Side-chain replacements in a minibinder against a bacterial glutaredoxin family protein

The target was a bacterial protein of the glutaredoxin family. Its binding site comprised the loop residues Arg10 to Cys13, Phe51 to Val53 and Pro67, together with the helical residues Leu14, Leu15, Glu40, His46, Arg47 and Leu50.

Target sequence: MRPTVTLYTRVGCLLCAEAESALRRLAARLRFDLSVTDIEADEELHRRFLFEVPVVAVGDRIVAQAPIDIRRLEEDLREALRALD

Starting minibinder, 92 residues: DERLRRIRVRRRRRNTPQGLRRLISLEVESEDDAVAMRRKFIRWARAQGGTVRFVENLDDVDEPVEPPGPSGLAAANIGNNVEILRVRVRPQ

Predicted complex (target, then binder):
């Protein structure tokens, strides 16, 4: 069973695009499915994550959020995914 | 989150010959919240390589002023787009 990692994004967010690219590269290596969700599609998500995007989550656990450190993203994901075991 | 329920978000999009401008209007409970949201916007925009300026109104986005008042606008250039934040404190 592969866990799902969710990236919350927004149109016009350049750092969100960088995060998505990094997560797609990590998905095979860390064995997760990537779900990309536009916060503007849901008012509650928009309010919750306004100026917080990109937000990376595993289930309900936020793993990383703006300002996101791409260099630490892999390590933080490994820790969060490990906790699911 | 009770804090999140007290923030009202409005969004508006405008296409112009110069590019896409996006307006986000927030209503917050206090001046402290307004300051916090402006700081968050600034930090978020700068993390993306954007520059932030302050303006008196939407028609003067290219004529910045400093410092912003309580109802002032912050505008950020991020790539080819302009992100505009308006924060107003709800009347007590």
């Amino acid at each position: 069973m592969r866990p799902t990692v969710t990236l919350y994004t927004r149109v016009g967010c350049l750092l969100c695009a960088e995060a998505e690219s990094a997560l797609r590269r990590l998905a095979a290596r860390l064995r997760f499915d990537l779900s990309v969700t536009d916060i503007e599609a849901d008012e509650e998500l928009h309010r919750r994550f306004l100026f917080e995007v990109p937000v990376v989550a595993v289930g309900d656990r936020i793993v990383a959020q703006a300002p996101i450190d791409i260099r630490r993203l892999e390590e933080d994901l490994r820790e969060a995914l490990r906790a699911l075991d | 989150d009770e804090r999140l329920r007290r923030i009202r978000v409005r969004r508006r999009r405008r296409n112009t010959p110069q590019g896409l401008r996006r307006l986000i209007s927030l209503e917050v409970e206090s001046e402290d919240d307004a300051v916090a949201m402006r700081r968050k916007f600034i930090r978020w925009a700068r993390a993306q390589g954007g520059t932030v300026r302050f303006v008196e109104n939407l028609d003067d986005v290219d004529e910045p002023v400093e410092p912003p008042g309580p109802s002032g606008l912050a505008a950020a250039n991020i790539g080819n787009n302009v992100e505009i934040l308006r924060v107003r404190v709800r009347p007590q």

Nothing was measured experimentally; all structures and binding effects were computational predictions. Each variant was made from, and compared with, the best design so far, termed the template. Replaced residues always belong to the binder.

(1) L85S replaced a strand 5 leucine that lay against target Phe51. The variant's predicted engagement with the target faded sharply. No reliable binding mode emerged, so the serine's contacts could not be assessed. A small polar side chain was probably a poor substitute for hydrophobic bulk beside the phenyl ring.

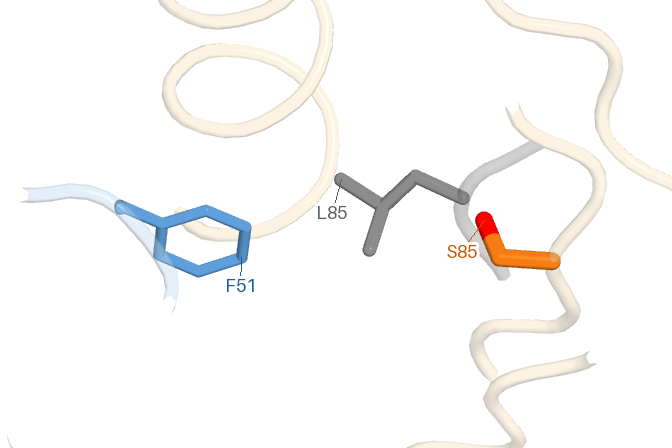
L85S beside target Phe51, with the old side chain in gray, the new one in orange and target residues in blue. Only one of the repeated predictions is pictured each time, with dashes for its possible hydrogen bonds; the text follows the consensus of the predictions, so the two can differ.

(2) W44V replaced a helix 2 tryptophan that touched target Arg10, Cys13, Phe51 and Val53 and hydrogen-bonded to the Val53 backbone. The modelled interface was plausibly far less stable. The binder could not be placed with confidence, presumably because valine had neither the reach of an aromatic side chain nor a hydrogen-bond donor.

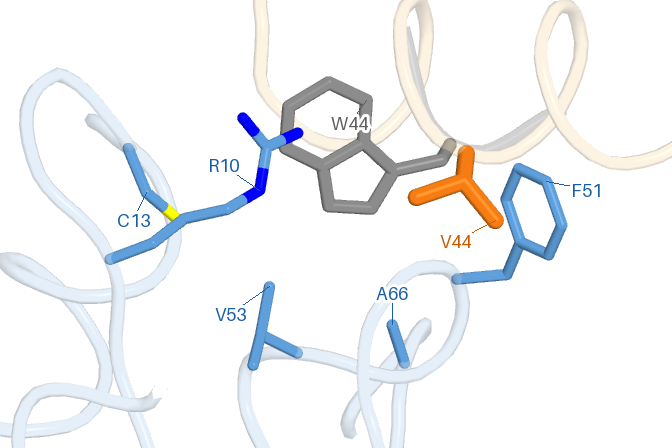
W44V among target Arg10, Cys13, Phe51 and Val53.

(3) I24T altered a strand 2 isoleucine resting on target Leu50 and Phe51. So edited, the binder was expected to bind about as strongly, and the template was retained. Threonine kept both contacts, although binder Trp44 lost touch with target Cys13. Its branched shape may have preserved enough of the isoleucine's packing.

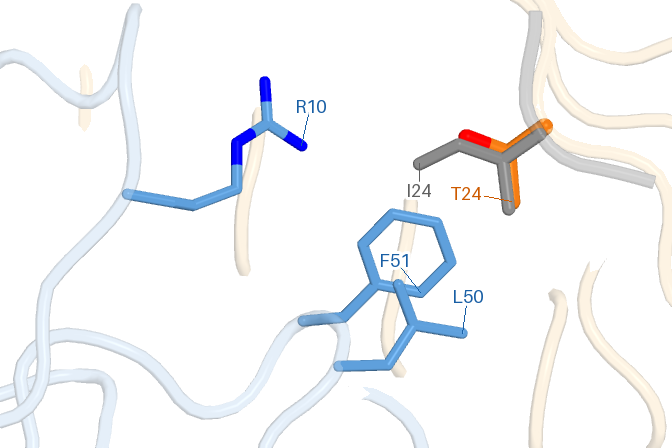
I24T with target Arg10, Leu50 and Phe51.

(4) I7M+R11T changed a loop isoleucine that grazed target Arg47 and a strand 1 arginine in marginal contact with target Glu40 and His46. Swapped into the template, the pair boosted predicted binding and was carried forward. Met7 packed against target Arg47, and Thr11 against target His46. Binder Val9 and Leu20 also gained contacts with target Leu50 and Val11, respectively, while binder Lys40 lost its packing against target Glu52. Closer packing along this edge may explain the gain, which could not be assigned to either replacement alone.

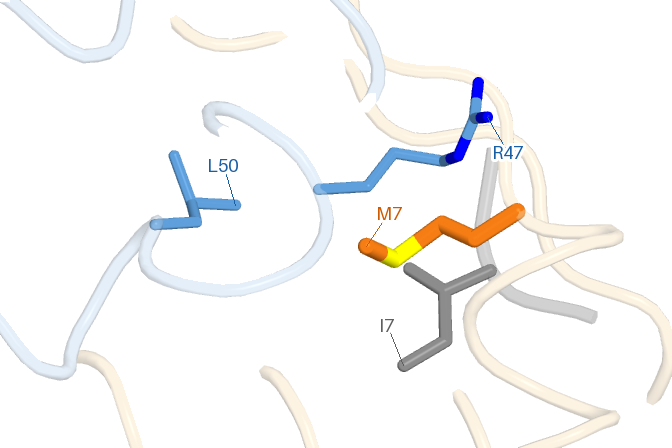
I7M beside target Arg47 and Leu50.

(5) F41L+L85F exchanged the side chains of two residues, on helix 2 and strand 5, that both met target Phe51. Computed engagement with the target fell steeply. No dependable pose remained. Loss of the ring at position 41 or crowding by the new ring at 85 could have been responsible; an aromatic and an aliphatic neighbour of Phe51 apparently could not simply trade places.

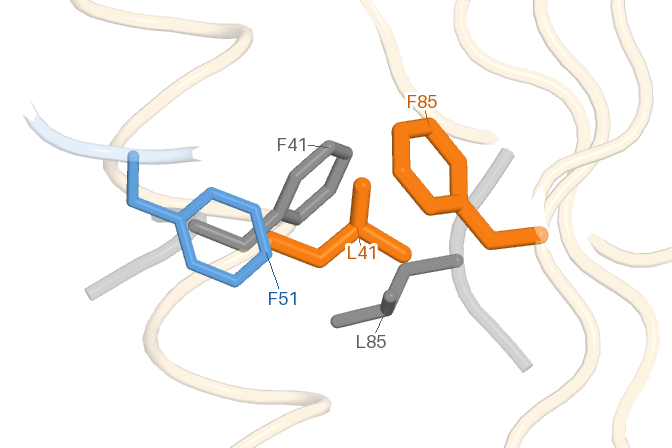
F41L+L85F around target Phe51.

(6) M7R+Q48F replaced the methionine lying on target Arg47 and a helix 2 glutamine that touched target Cys13 and Leu15 and hydrogen-bonded to the Leu14 backbone. The interface was predicted to be much less stable. Arg7 stayed against Arg47 and bonded to its backbone, while Phe48 kept the glutamine's packing without its hydrogen bond. Binder Trp44 and Ile78 parted from target Cys13 and Leu14, respectively. The missing amide was a likely cause, though the new positive charge near Arg47 may have contributed.

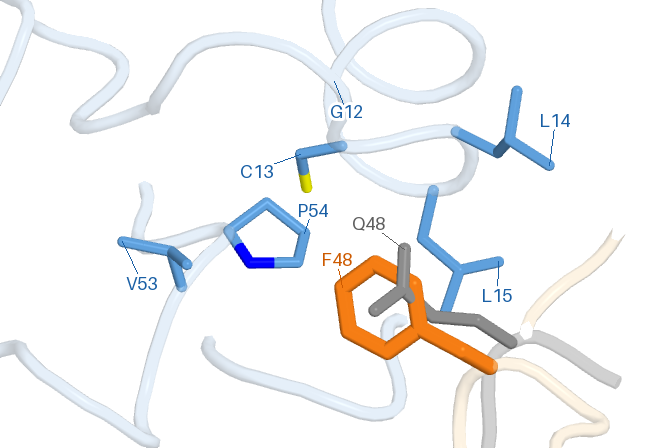
Q48F near target Gly12, Cys13, Leu14 and Leu15.

(7) V9N+E83R altered a strand 1 valine touching target His46, Arg47 and Leu50, and a strand 5 glutamate salt-bridged to target Arg10. With these replacements, the binder was expected to bind far less strongly. Its placement became uncertain. Charge reversal opposite Arg10 and a polar amide at a packing position were both plausible liabilities, but they were not tested separately.

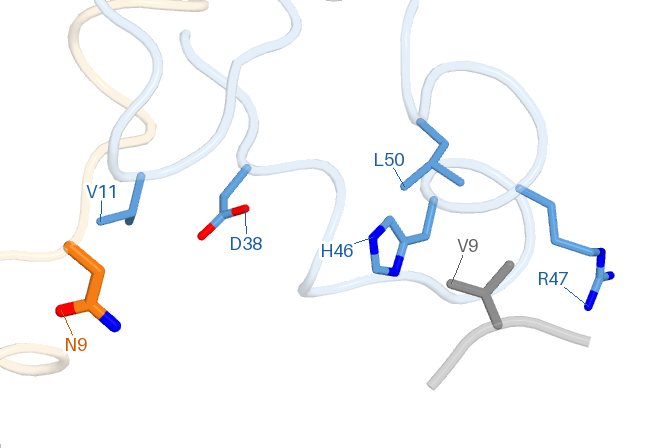
V9N, superimposed on the template's pose, near target His46, Arg47 and Leu50.

(8) F41H replaced the helix 2 phenylalanine that packed against target Phe51. Introduced into the template, it improved predicted binding and was kept. Histidine still met Phe51, and the only other change was a loss of packing between binder Arg22 and target Arg10. A smaller, more polar ring therefore seemed to suit the position, although the contacts did not explain the gain.

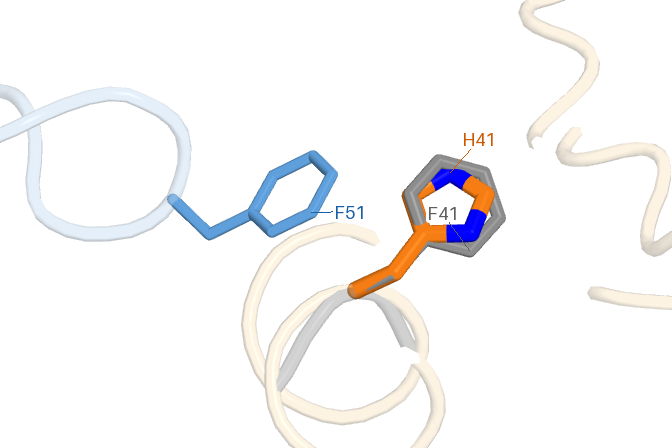
F41H beside target Phe51.

(9) L26S changed a strand 2 leucine seated on target Leu50. The variant's modelled engagement weakened greatly. Serine made no lasting contact with the target, and a new hydrogen bond from binder Thr11 to target His46 did not compensate. The hydrophobic contact between the two leucines appeared to be an important support.

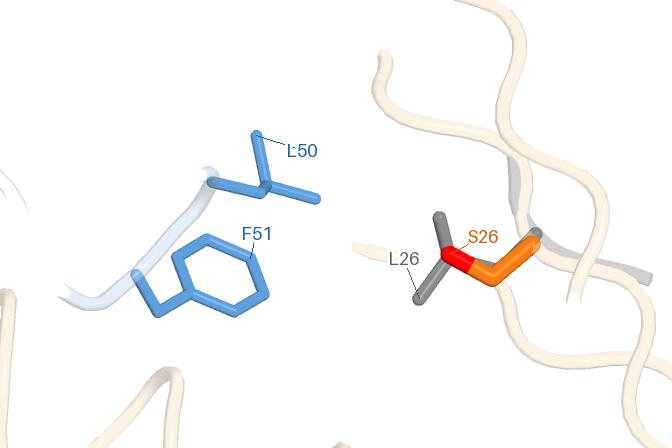
L26S with target Leu50 and Phe51.

(10) W44Y+A47F replaced the tryptophan spanning target Arg10, Cys13, Phe51 and Val53, and a helix 2 alanine that scarcely reached target Leu15. The computed interface was about as stable as before, and the pair was not adopted. Tyr44 retained Arg10 and Phe51 and hydrogen-bonded to Arg10, but gave up Cys13 and Val53. Phe47 reached target Ala66 and Pro67, and binder Gln48 gained contact with target Cys13. Either tyrosine was an adequate aromatic substitute or the added packing offset its cost.

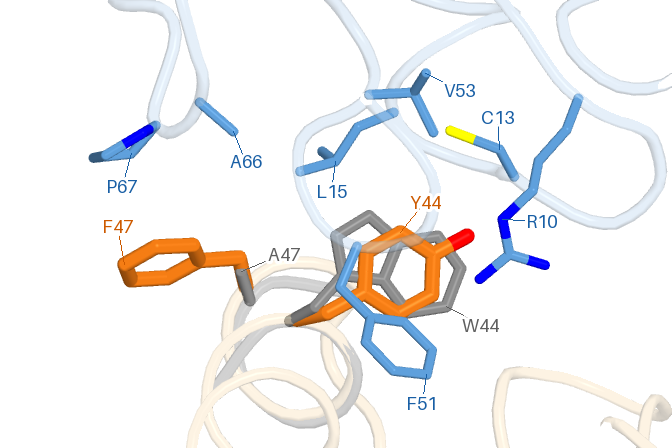
W44Y+A47F with target Arg10, Phe51, Val53, Ala66 and Pro67.

(11) R43I+Q48I altered a helix 2 arginine that brushed target Glu52 and the glutamine then bonded to the backbones of target Leu14 and Leu15. The edited binder was expected to bind much less strongly. Ile43 had no stable partner, and Ile48 touched Leu15 without either hydrogen bond. Among other shifts, binder Met37 and Trp44 lost target Phe51 and Cys13, respectively. Together with variant 6, this suggested that hydrophobic packing could not replace the glutamine's backbone bonds, though neither variant isolated position 48.

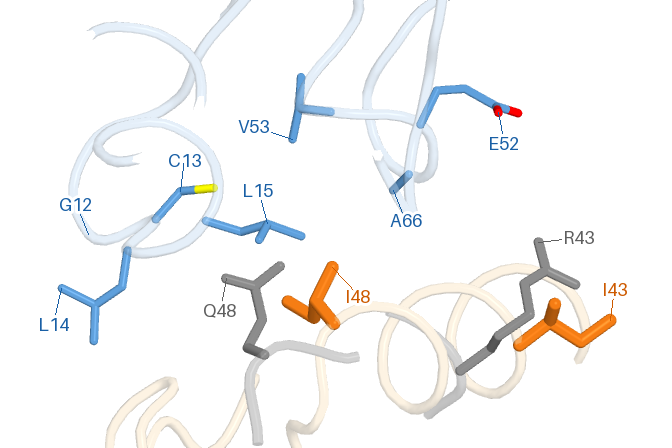
R43I+Q48I with target Cys13, Leu14, Leu15 and Glu52.

(12) R22Q+M37W replaced a strand 2 arginine, salt-bridged to target Glu40 but close to the like-charged target Arg10, and a helix 2 methionine touching target Phe51. Swapped into the template, the pair strengthened predicted binding and was carried forward. Gln22 hydrogen-bonded to the backbone of target Val11, and Trp37 lay against Phe51. Binder Trp44 gained target Glu52, whereas binder Val9 lost target Arg47. Relief of charge repulsion, broader aromatic packing, or both may have outweighed the lost salt bridge.

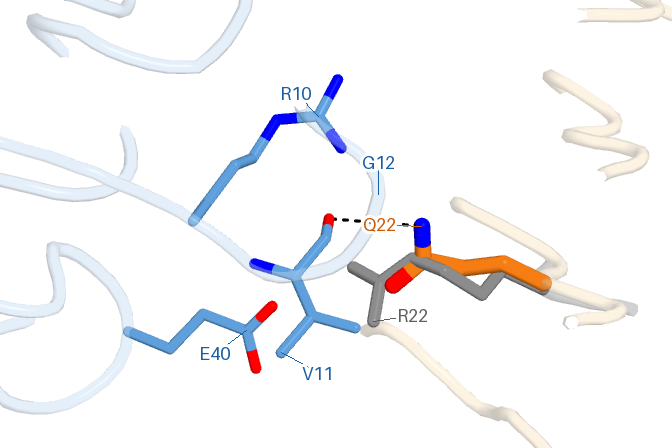
R22Q among target Arg10, Val11, Gly12 and Glu40.

(13) V9L+L85F enlarged the valine touching target His46 and the leucine touching target Phe51. Predicted engagement remained roughly steady, leaving the template unchanged. Leu9 additionally reached target Arg47 and Leu50, Phe85 stayed on Phe51, and binder Trp37 gained Leu50, but binder Gln22 lost its backbone hydrogen bond. These changes may have cancelled. The tolerance of Phe85 also pointed to F41L as the problem in variant 5, although the surrounding residues had since changed.

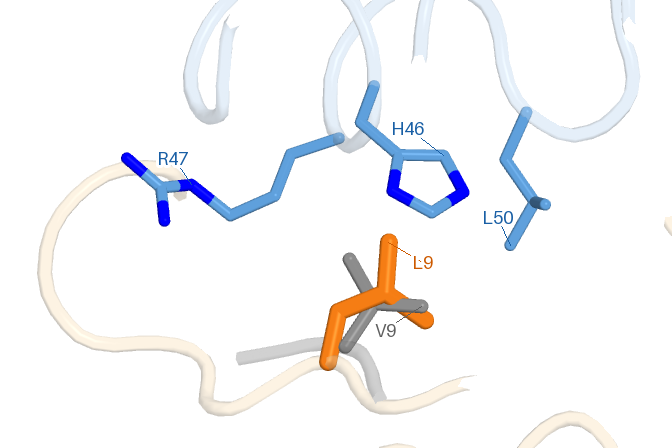
V9L beside target His46, Arg47 and Leu50.

(14) H41Y+R43Y changed the histidine against target Phe51 and an arginine that had no persistent target contact. The modelled interface was plausibly as stable as before, and the template stood. Tyr41 maintained the Phe51 contact, while Tyr43 remained unengaged. This was consistent with position 41 accepting several aromatic rings and position 43 contributing little.

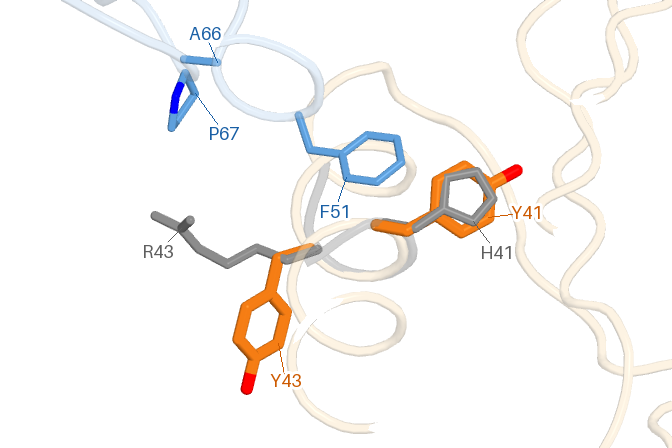
H41Y+R43Y with target Phe51, Ala66 and Pro67.

(15) A47K lengthened an alanine at the fringe of target Leu15 and Pro67. The resulting binder was expected to bind about as strongly and was not taken forward. Lysine packed against Pro67, while binder Leu20 lost target Val11. As in variant 10, extra contact at this rim brought no evident net benefit.

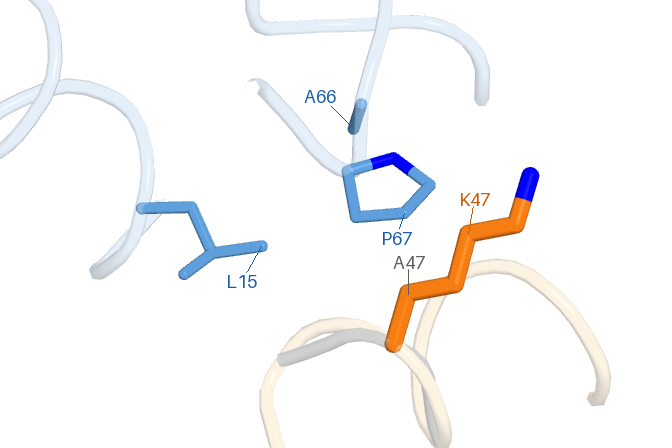
A47K near target Leu15, Ala66 and Pro67.

(16) L26R replaced the strand 2 leucine that rested on target Leu50. Placed in the template, it impaired predicted binding. Arg26 lost that contact and sat near the positive charge of target Arg47. Binder Met7 and Leu20 also lost their packing, although binder Arg8 gained a salt bridge to target Glu43. As with serine, loss of the hydrophobic contact was the likely cause, here perhaps joined by repulsion.

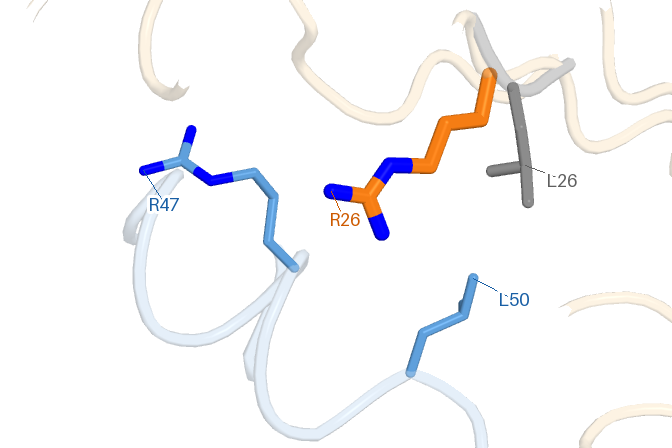
L26R beside target Arg47 and Leu50.

(17) R5T altered a helix 1 arginine that only skimmed target Arg47. Computed engagement remained about level, and the template was kept. Threonine was equally marginal to Arg47, suggesting that the position lay too far out to matter much.

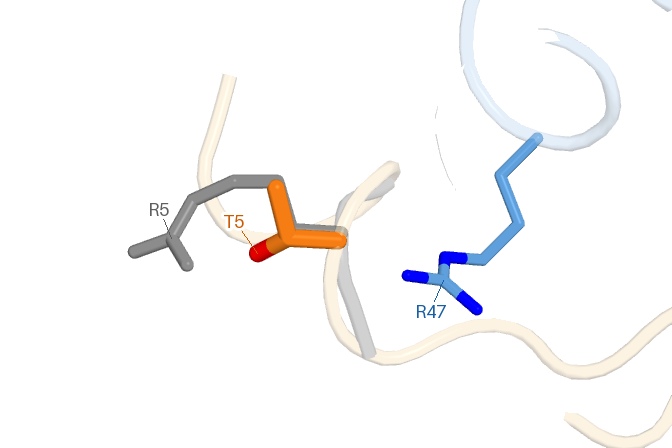
R5T near target Arg47.

The best design overall was variant 12, which carried I7M+R11T+R22Q+M37W+F41H. It ranked far above the starting design in predicted binding, and its interface was modelled with confidence.

Final sequence: DERLRRMRVRTRRRNTPQGLRQLISLEVESEDDAVAWRRKHIRWARAQGGTVRFVENLDDVDEPVEPPGPSGLAAANIGNNVEILRVRVRPQ

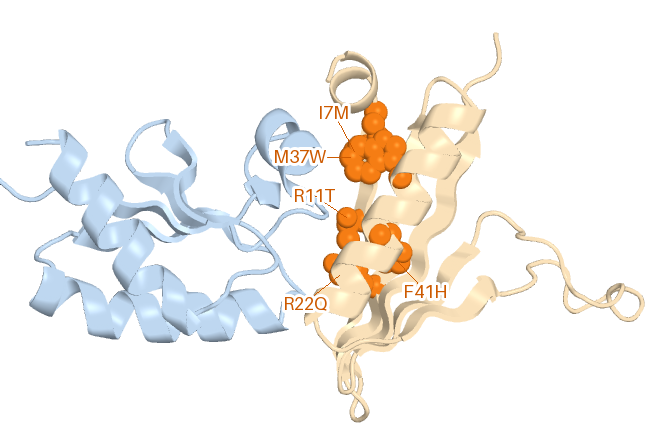
The final complex, with the target in pale blue, the binder in pale orange and side chains that differ from the start as orange spheres.

Taken together, the predictions favored a binder that enclosed target Leu50 and Phe51. This meant leucine at binder position 26, a large hydrophobic residue at 85, a ring at 41 (histidine or tyrosine for preference) and a large aromatic at 44, with either isoleucine or threonine at 24. Paired replacements gave less direct support for tryptophan at 37, for methionine at 7 and threonine at 11 near target His46 and Arg47, and for an aliphatic residue at 9. They likewise favored glutamines at 22 and 48, bonding to the backbone of target Val11, Leu14 and Leu15, and glutamate at 83 opposite target Arg10. Binder positions 5, 43 and 47 appeared permissive. The predictions argued against small side chains at 26, 44 or 85 and, less certainly, against hydrophobic replacement of binder Gln48 or positive charge close to target Arg10 or Arg47.